# Side-chain requirements of a minibinder for a VapC45 PIN-like domain

The target was a VapC45 PIN-like domain-containing protein from Flavobacteriaceae, of which the sequence used may represent a single domain. Its binding site was a largely helical surface combining aromatic and aliphatic side chains with several polar and charged ones.

Target sequence: MIIYFDENMPPHLAKGFRTIQNVENLKRKGKVFEIELLKDKFGYGVKDIEWIAQLKNNNSFIITRDIHLDKRKDEIAAYHEAGIGLFFIRGASKKANLSVWDMLLILSKQWEEIIKIVSTRKTPFSFQVTYSGKPKQMR

Starting binder, a helical miniprotein of 66 residues: SRRRLERFVRRFAEENPGADLEELLIRLIRNPEFRRLAAAMEDGDEVAEIVMEAYAENRRRLARRQ

Predicted structure:
Amino acid sequence: MIIYFDENMPPHLAKGFRTIQNVENLKRKGKVFEIELLKDKFGYGVKDIEWIAQLKNNNSFIITRDIHLDKRKDEIAAYHEAGIGLFFIRGASKKANLSVWDMLLILSKQWEEIIKIVSTRKTPFSFQVTYSGKPKQMR
Amino acid sequence: SRRRLERFVRRFAEENPGADLEELLIRLIRNPEFRRLAAAMEDGDEVAEIVMEAYAENRRRLARRQ
């Protein structure tokens, strides 16, 4: 199973969680979860249509920020059409600037639940991930 | 300065072996030495990466315990 961090997420954060999950994968009694940066997998300049098609019906998951959703409606619809599971990282308010540290705290608190959702829920889906409470399903 | 932060955080994680990542982060933020070393770093992304690497290294070490 592959979980991608998109370009809206800090790359050092993605690399850090990859390292942590690689250690956790050694303890597993089941599935292995790979963590990748979307840009590293598909490169720069590849249009969304092209790489989304490569992920279609492949049980792929994307972690992104809850920003610019008005401008991303067509993008999000294409992800869902392709059978992709989405996680939107959000702060306490829509206008709060999330630091890398804020996002690290949110993900560190919610990581086990994200992995549980990835391994148990049928795609497509969308979840909003905040510091308080468990991830909330949006679709 | 990266080396100094790395050594501090690695030692801190070893001294807090029962802490999960969230607990470790909270304890680090409250530590004056961590705040001083982290403030000297130009890129906060690197600080986050250093903490996560130290945590993973400590978890790997603990998994090798008897």

The site drew mainly on target residues P10 to K27 and V100 to K109, together with the loop residue Y131, and the binder faced it chiefly with helices 2 and 4. All structures and binding effects described here were computed, and would require experiments to confirm them.

## 1. E22H

E22H was expected to enhance affinity greatly over the starting binder. Like the glutamate, this helix 2 histidine lay against target S108, K109 and Y131 and hydrogen-bonded to Y131, while binder I29 gained contact with target L105. A largely neutral ring may suit the tyrosine's surroundings better than a carboxylate, although such similar contacts hardly explain the size of the gain. This became the working design.

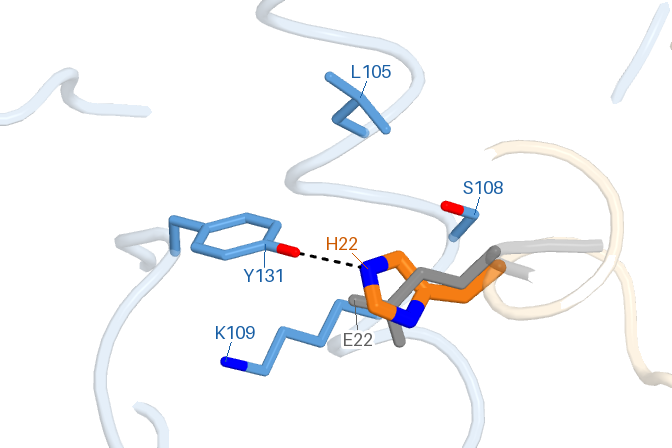
E22H, with the old side chain in gray, the new in orange, and target L105, S108, K109 and Y131 in blue. The close-ups each come from a single predicted structure, whose polar contacts are dashed; only those that persist from model to model count as bonds in the text.

## 2. R59Q

R59Q left predicted affinity essentially unchanged and was not kept. The helix 4 arginine had formed a salt bridge with target E24 while lying near the like-charged K27; glutamine instead hydrogen-bonded to K27. The lost attraction may have been offset by the new bond and the relief of repulsion.

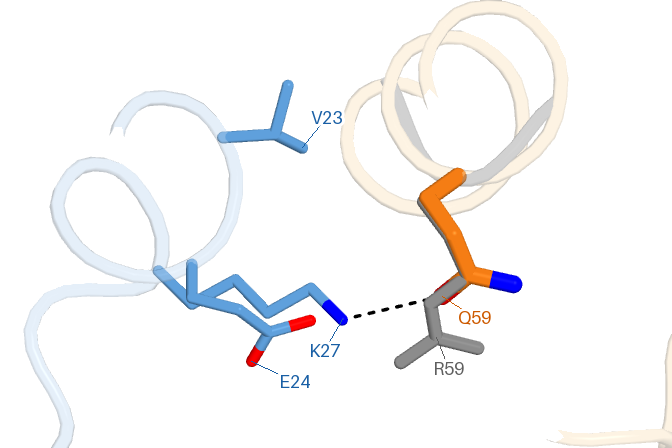
R59Q beside target V23, E24 and K27.

## 3. M52W

M52W was expected to reduce affinity sharply. Methionine had reached from helix 4 to target L13, G16, F17, I20 and L104. Tryptophan exchanged F17 and I20 for H12 and V100, and binder A56 and I29 also lost contacts. The rigid indole probably could not fit where the flexible chain had, and so displaced its neighbours.

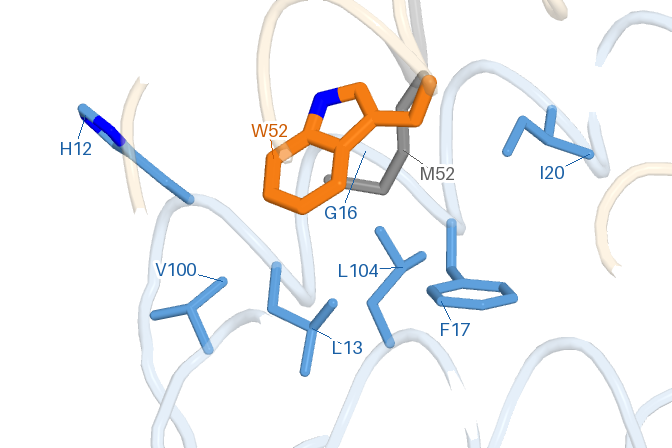
M52W among target H12, L13, G16, F17, I20, V100 and L104.

## 4. A56L

A large reduction in affinity was also expected from A56L. Leucine retained alanine's contacts with target T19 and I20, but binder R60, a turn further along helix 4, parted from target V23. The extra bulk may have wedged the helices apart.

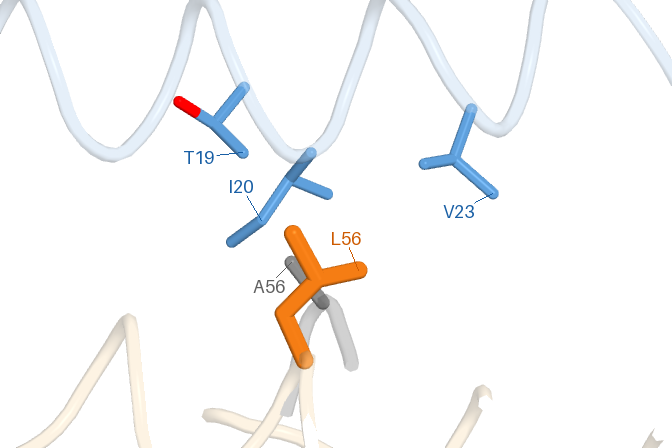
A56L with target T19, I20 and V23.

## 5. H22W/M52L

Together, H22W/M52L were expected to reduce affinity markedly. Tryptophan reached target L105 but gave up S108 and the hydrogen bond to Y131, whereas leucine touched the same residues as methionine. This points tentatively to position 22, though a poorer fit of the branched leucine could not be excluded.

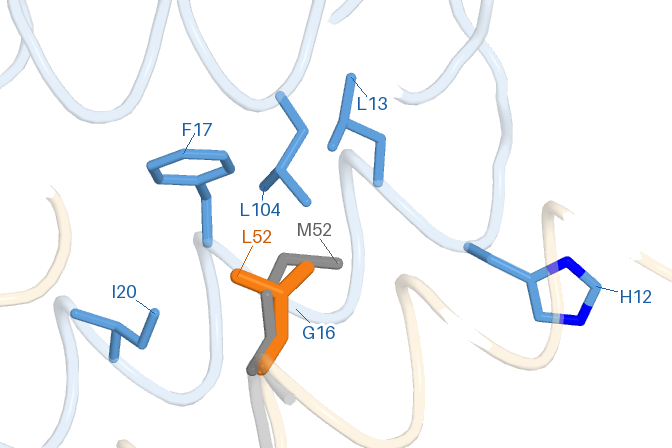
M52L among target L13, G16, F17, I20 and L104.

## 6. I29F

No appreciable change in affinity was predicted for I29F, and isoleucine was retained. Either side chain met target W101 and L105 from helix 2, suggesting that a larger hydrophobic group had little to add.

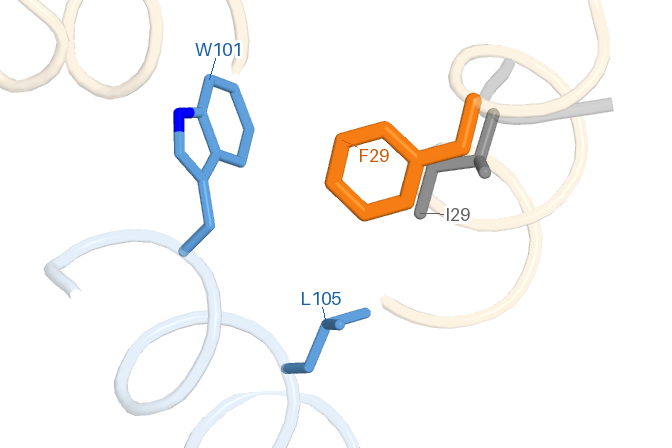
I29F next to target W101 and L105.

## 7. H22D

H22D was expected to reduce affinity substantially. Aspartate stayed against target S108 and K109 but neither touched nor hydrogen-bonded to Y131, and binder I29 lost target L105. Since glutamate and histidine had both reached the tyrosine, aspartate was probably too short.

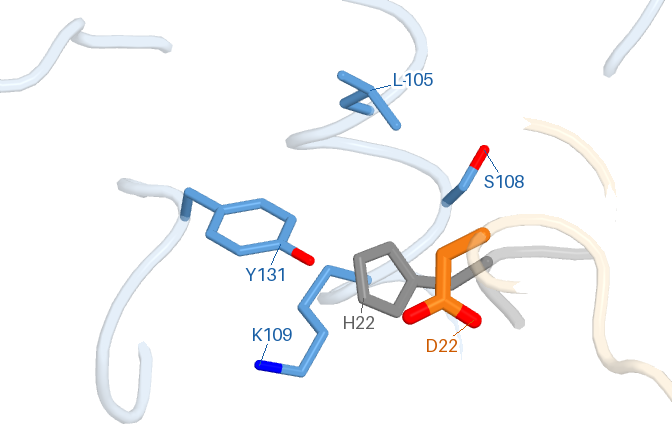
H22D with target L105, S108, K109 and Y131.

## 8. D45Q/Y55H

For D45Q/Y55H, the expectation was greatly reduced affinity. In the working design, these helix 4 residues touched target V100 and I20, respectively, but the variant could not be placed reliably. A smaller, more polar ring may have covered I20 poorly, although neither substitution was isolated.

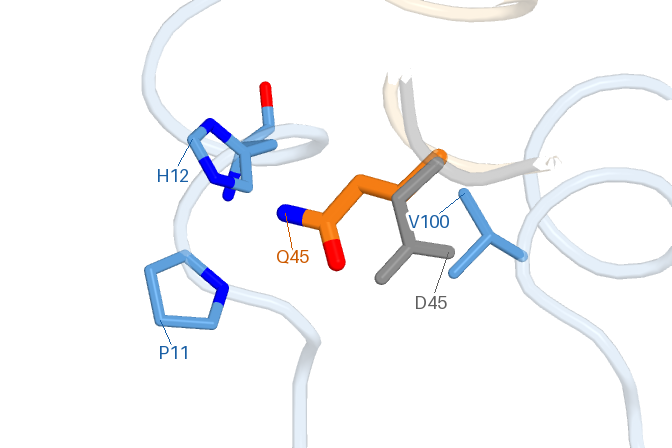
D45Q, laid onto the earlier design's pose, near target P11, H12 and V100.

## 9. I29E/D45Q

I29E/D45Q was expected to enhance affinity. Glutamate relinquished target L105, which binder H22 now touched, but remained against target W101 and hydrogen-bonded to it, presumably through the indole NH. Where aspartate had met only target V100, the longer glutamine also reached P10 and H12, with hydrogen bonding that included the H12 backbone.

Either substitution could have supplied the gain, and both entered the working design. The presence of D45Q here also made Y55H the likelier cause of the preceding loss.

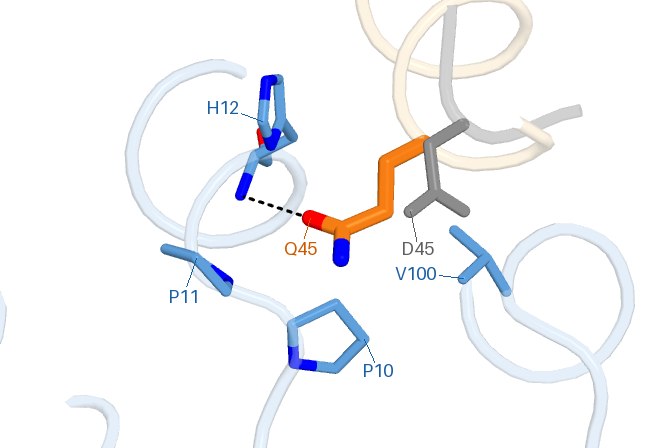
D45Q beside target P10, P11, H12 and V100.

## 10. L25A/I26K

Predicted affinity held level with L25A/I26K, which was not adopted. Alanine kept target W101 but lost L104 and L105. Lysine settled against L105, which isoleucine had only grazed, and binder L21 reached target L104, so neighbours on helix 2 apparently compensated.

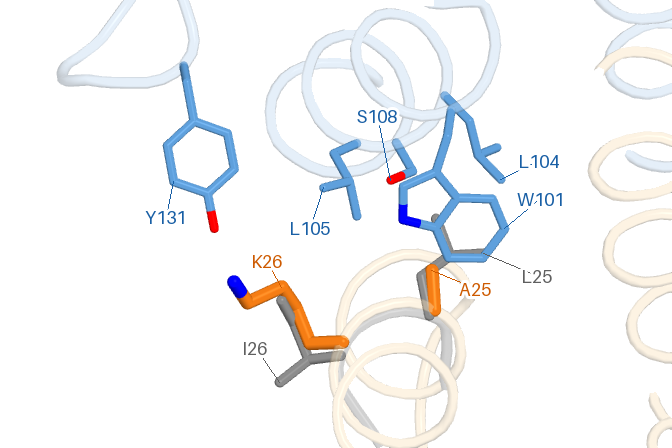
L25A/I26K facing target W101, L104, L105, S108 and Y131.

## 11. I26K/G44A

I26K/G44A was expected to have little effect on affinity and was set aside. Lysine, like isoleucine, only brushed target L105 and Y131. On helix 4, the added methyl group met target V100 while binder V47 lost target W101, possibly an even exchange.

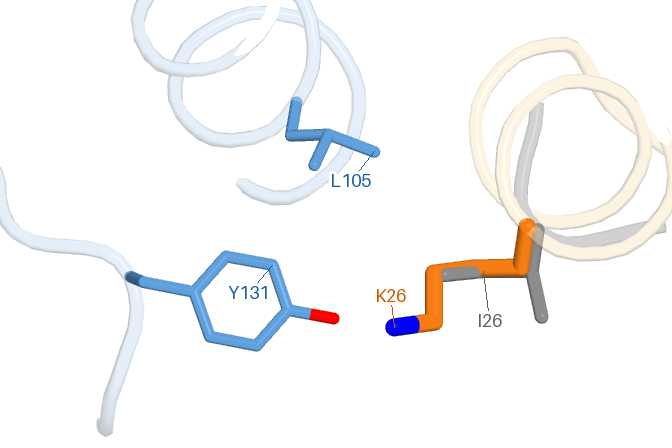
I26K near target L105 and Y131.

## 12. H22A/L25K

H22A/L25K was expected to reduce affinity severely. No dependable complex emerged, so the cause could only be inferred. Alanine removed the ring that had bonded to target Y131, and lysine brought charge to a position facing the hydrophobic target residues W101, L104 and L105.

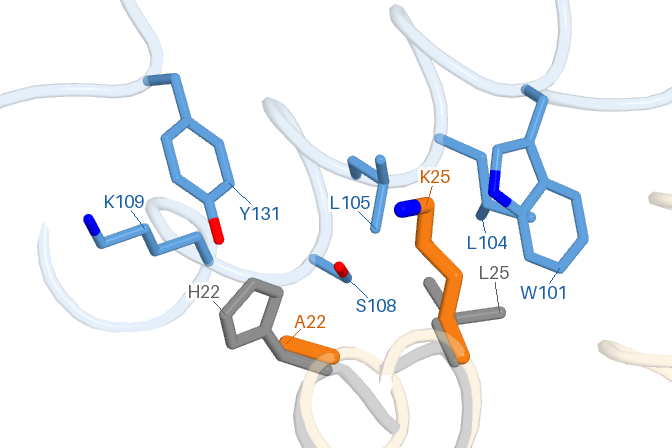
H22A/L25K, laid onto the earlier design's pose, with target W101, L104, L105, S108, K109 and Y131.

## 13. L25A

Alone, L25A made no real difference to modelled affinity, and leucine stayed. Target L104 and L105 passed from position 25 to binder L21 and I26, respectively, while binder Q45 lost some hydrogen bonding to target H12. The apparent compensation in design 10 therefore did not require lysine.

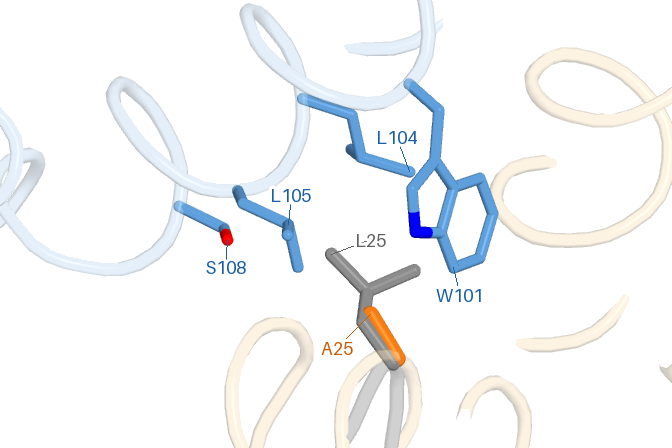
L25A opposite target W101, L104, L105 and S108.

## 14. G44A

G44A was predicted to be neutral for affinity and was not carried forward. Alanine rested on target V100, which glycine had scarcely reached, but binder V47 again separated from target W101. This tied the exchange in design 11 to the added methyl group.

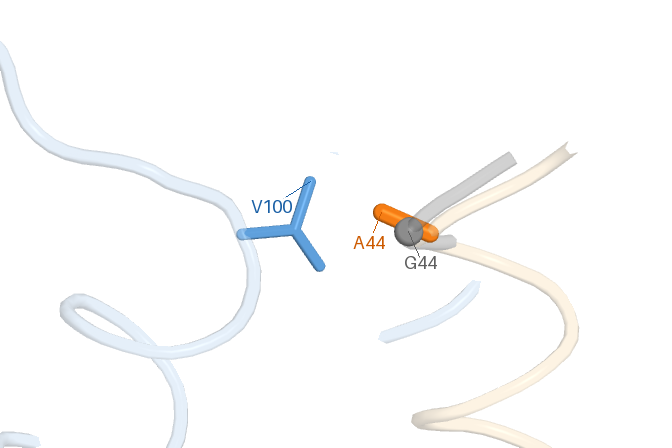
G44A beside target V100.

## 15. E49M/V51T

With E49M/V51T, expected affinity was about the same, and the working design stood. Methionine took over glutamate's contact with target H12, and threonine took over valine's with target W101. These helix 4 positions seemed tolerant of altered polarity when size was roughly conserved.

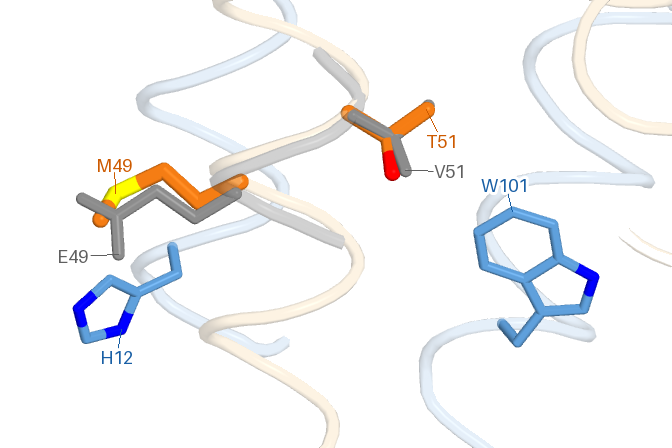
E49M/V51T with target H12 and W101.

## 16. L25M/Q45T

L25M/Q45T was expected neither to enhance nor to reduce affinity noticeably, and was not retained. Methionine preserved leucine's contacts, while threonine touched only target H12, without hydrogen bonding. Binder L21 and A56 lost target F17 and T19, respectively. Binder E49 gained a hydrogen bond to H12, perhaps standing in for the glutamine.

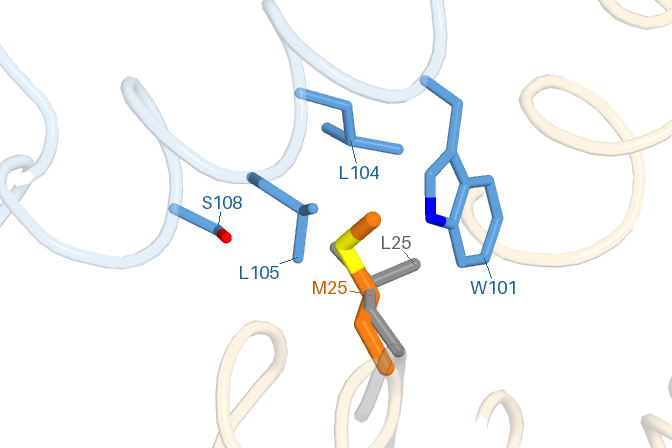
L25M against target W101, L104, L105 and S108.

## 17. G44A/R65A

Computed affinity was similar for G44A/R65A, so the working design remained. Alanine 44 again gained target V100 as binder V47 lost W101, and position 65 had no lasting target contact in either form. The hydrogen bond from binder E29 to target W101 also disappeared, suggesting that it was dispensable here.

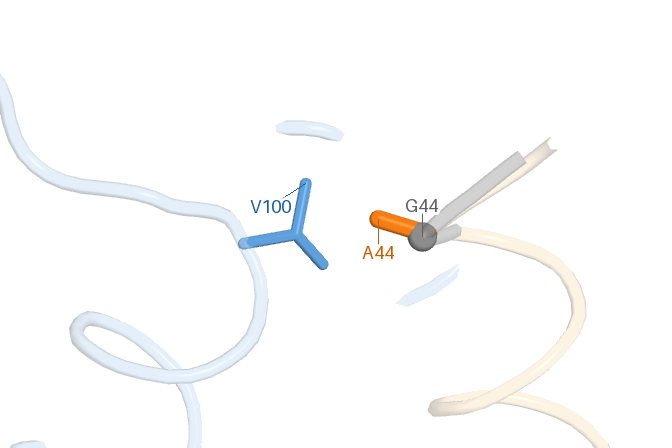
G44A next to target V100.

## 18. Q45E/A48H

A steep reduction in affinity was expected for Q45E/A48H, whose bound arrangement was uncertain. Glutamate replaced the amide that had bonded to target H12 with a charged group. Alanine 48 had lain just within reach of target L13, V100 and L104, where histidine may have been too bulky or polar. The effects could not be separated.

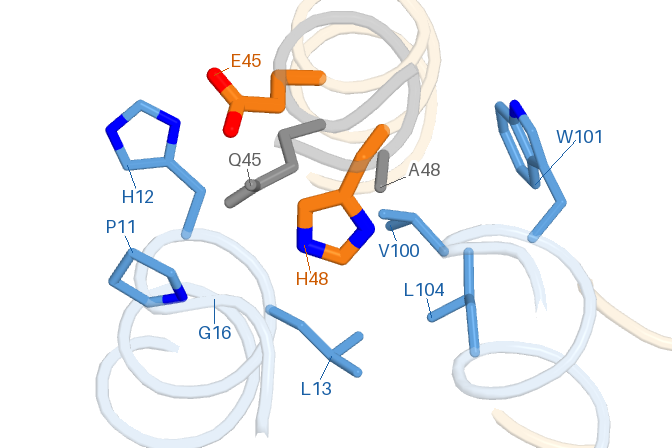
Q45E/A48H with target H12, L13, V100, W101 and L104.

## 19. L25F/A56G

L25F/A56G was expected to reduce affinity greatly, and gave no trustworthy binding geometry. Phenylalanine may have crowded target W101, L104 and L105, while glycine removed the methyl group facing target T19 and I20 and may have loosened helix 4. Either could account for the loss.

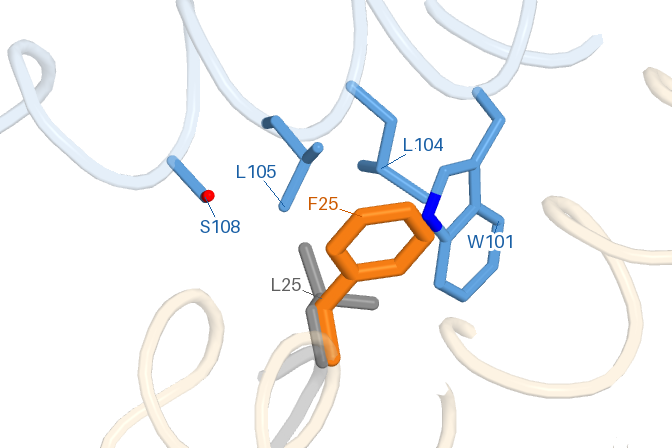
L25F, laid onto the earlier design's pose, near target W101, L104, L105 and S108.

## The resulting binder and the target's preferences

The best design overall was design 9, carrying E22H/I29E/D45Q. It had a confidently modelled interface and was expected to have greatly enhanced affinity relative to the start.

Final sequence: SRRRLERFVRRFAEENPGADLHELLIRLERNPEFRRLAAAMEDGQEVAEIVMEAYAENRRRLARRQ

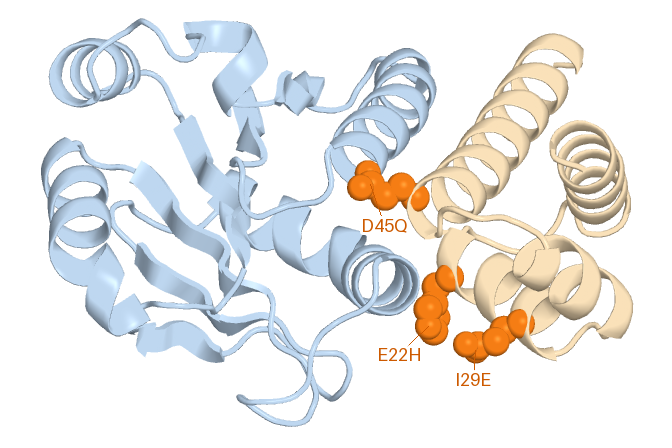
The final complex, with the target in pale blue, the binder in pale orange and the E22H/I29E/D45Q side chains as orange spheres.

The predictions favored histidine at binder position 22, within hydrogen-bonding reach of target Y131. On helix 4, they favored flexible methionine at 52 against target L13, F17, I20 and L104, and small alanine at 56 against T19 and I20. Glutamate at 29 and glutamine at 45 helped as a pair, offering polar partners to target W101 and H12, although their individual hydrogen bonds appeared dispensable. Binder position 25 accepted leucine, methionine or alanine, and positions 26, 44, 49, 51, 59 and 65 tolerated the substitutions tried.

The clearest choices to avoid were aspartate at 22, tryptophan at 52 and leucine at 56. Paired substitutions argued less directly against tryptophan or alanine at 22, lysine or phenylalanine at 25, histidine at 48 or 55, and glycine at 56; glutamate at 45 and leucine at 52 shared that doubt. Overall, the modelled target favored preserved hydrophobic packing, flanked by polar side chains long enough to reach their partners, over added bulk.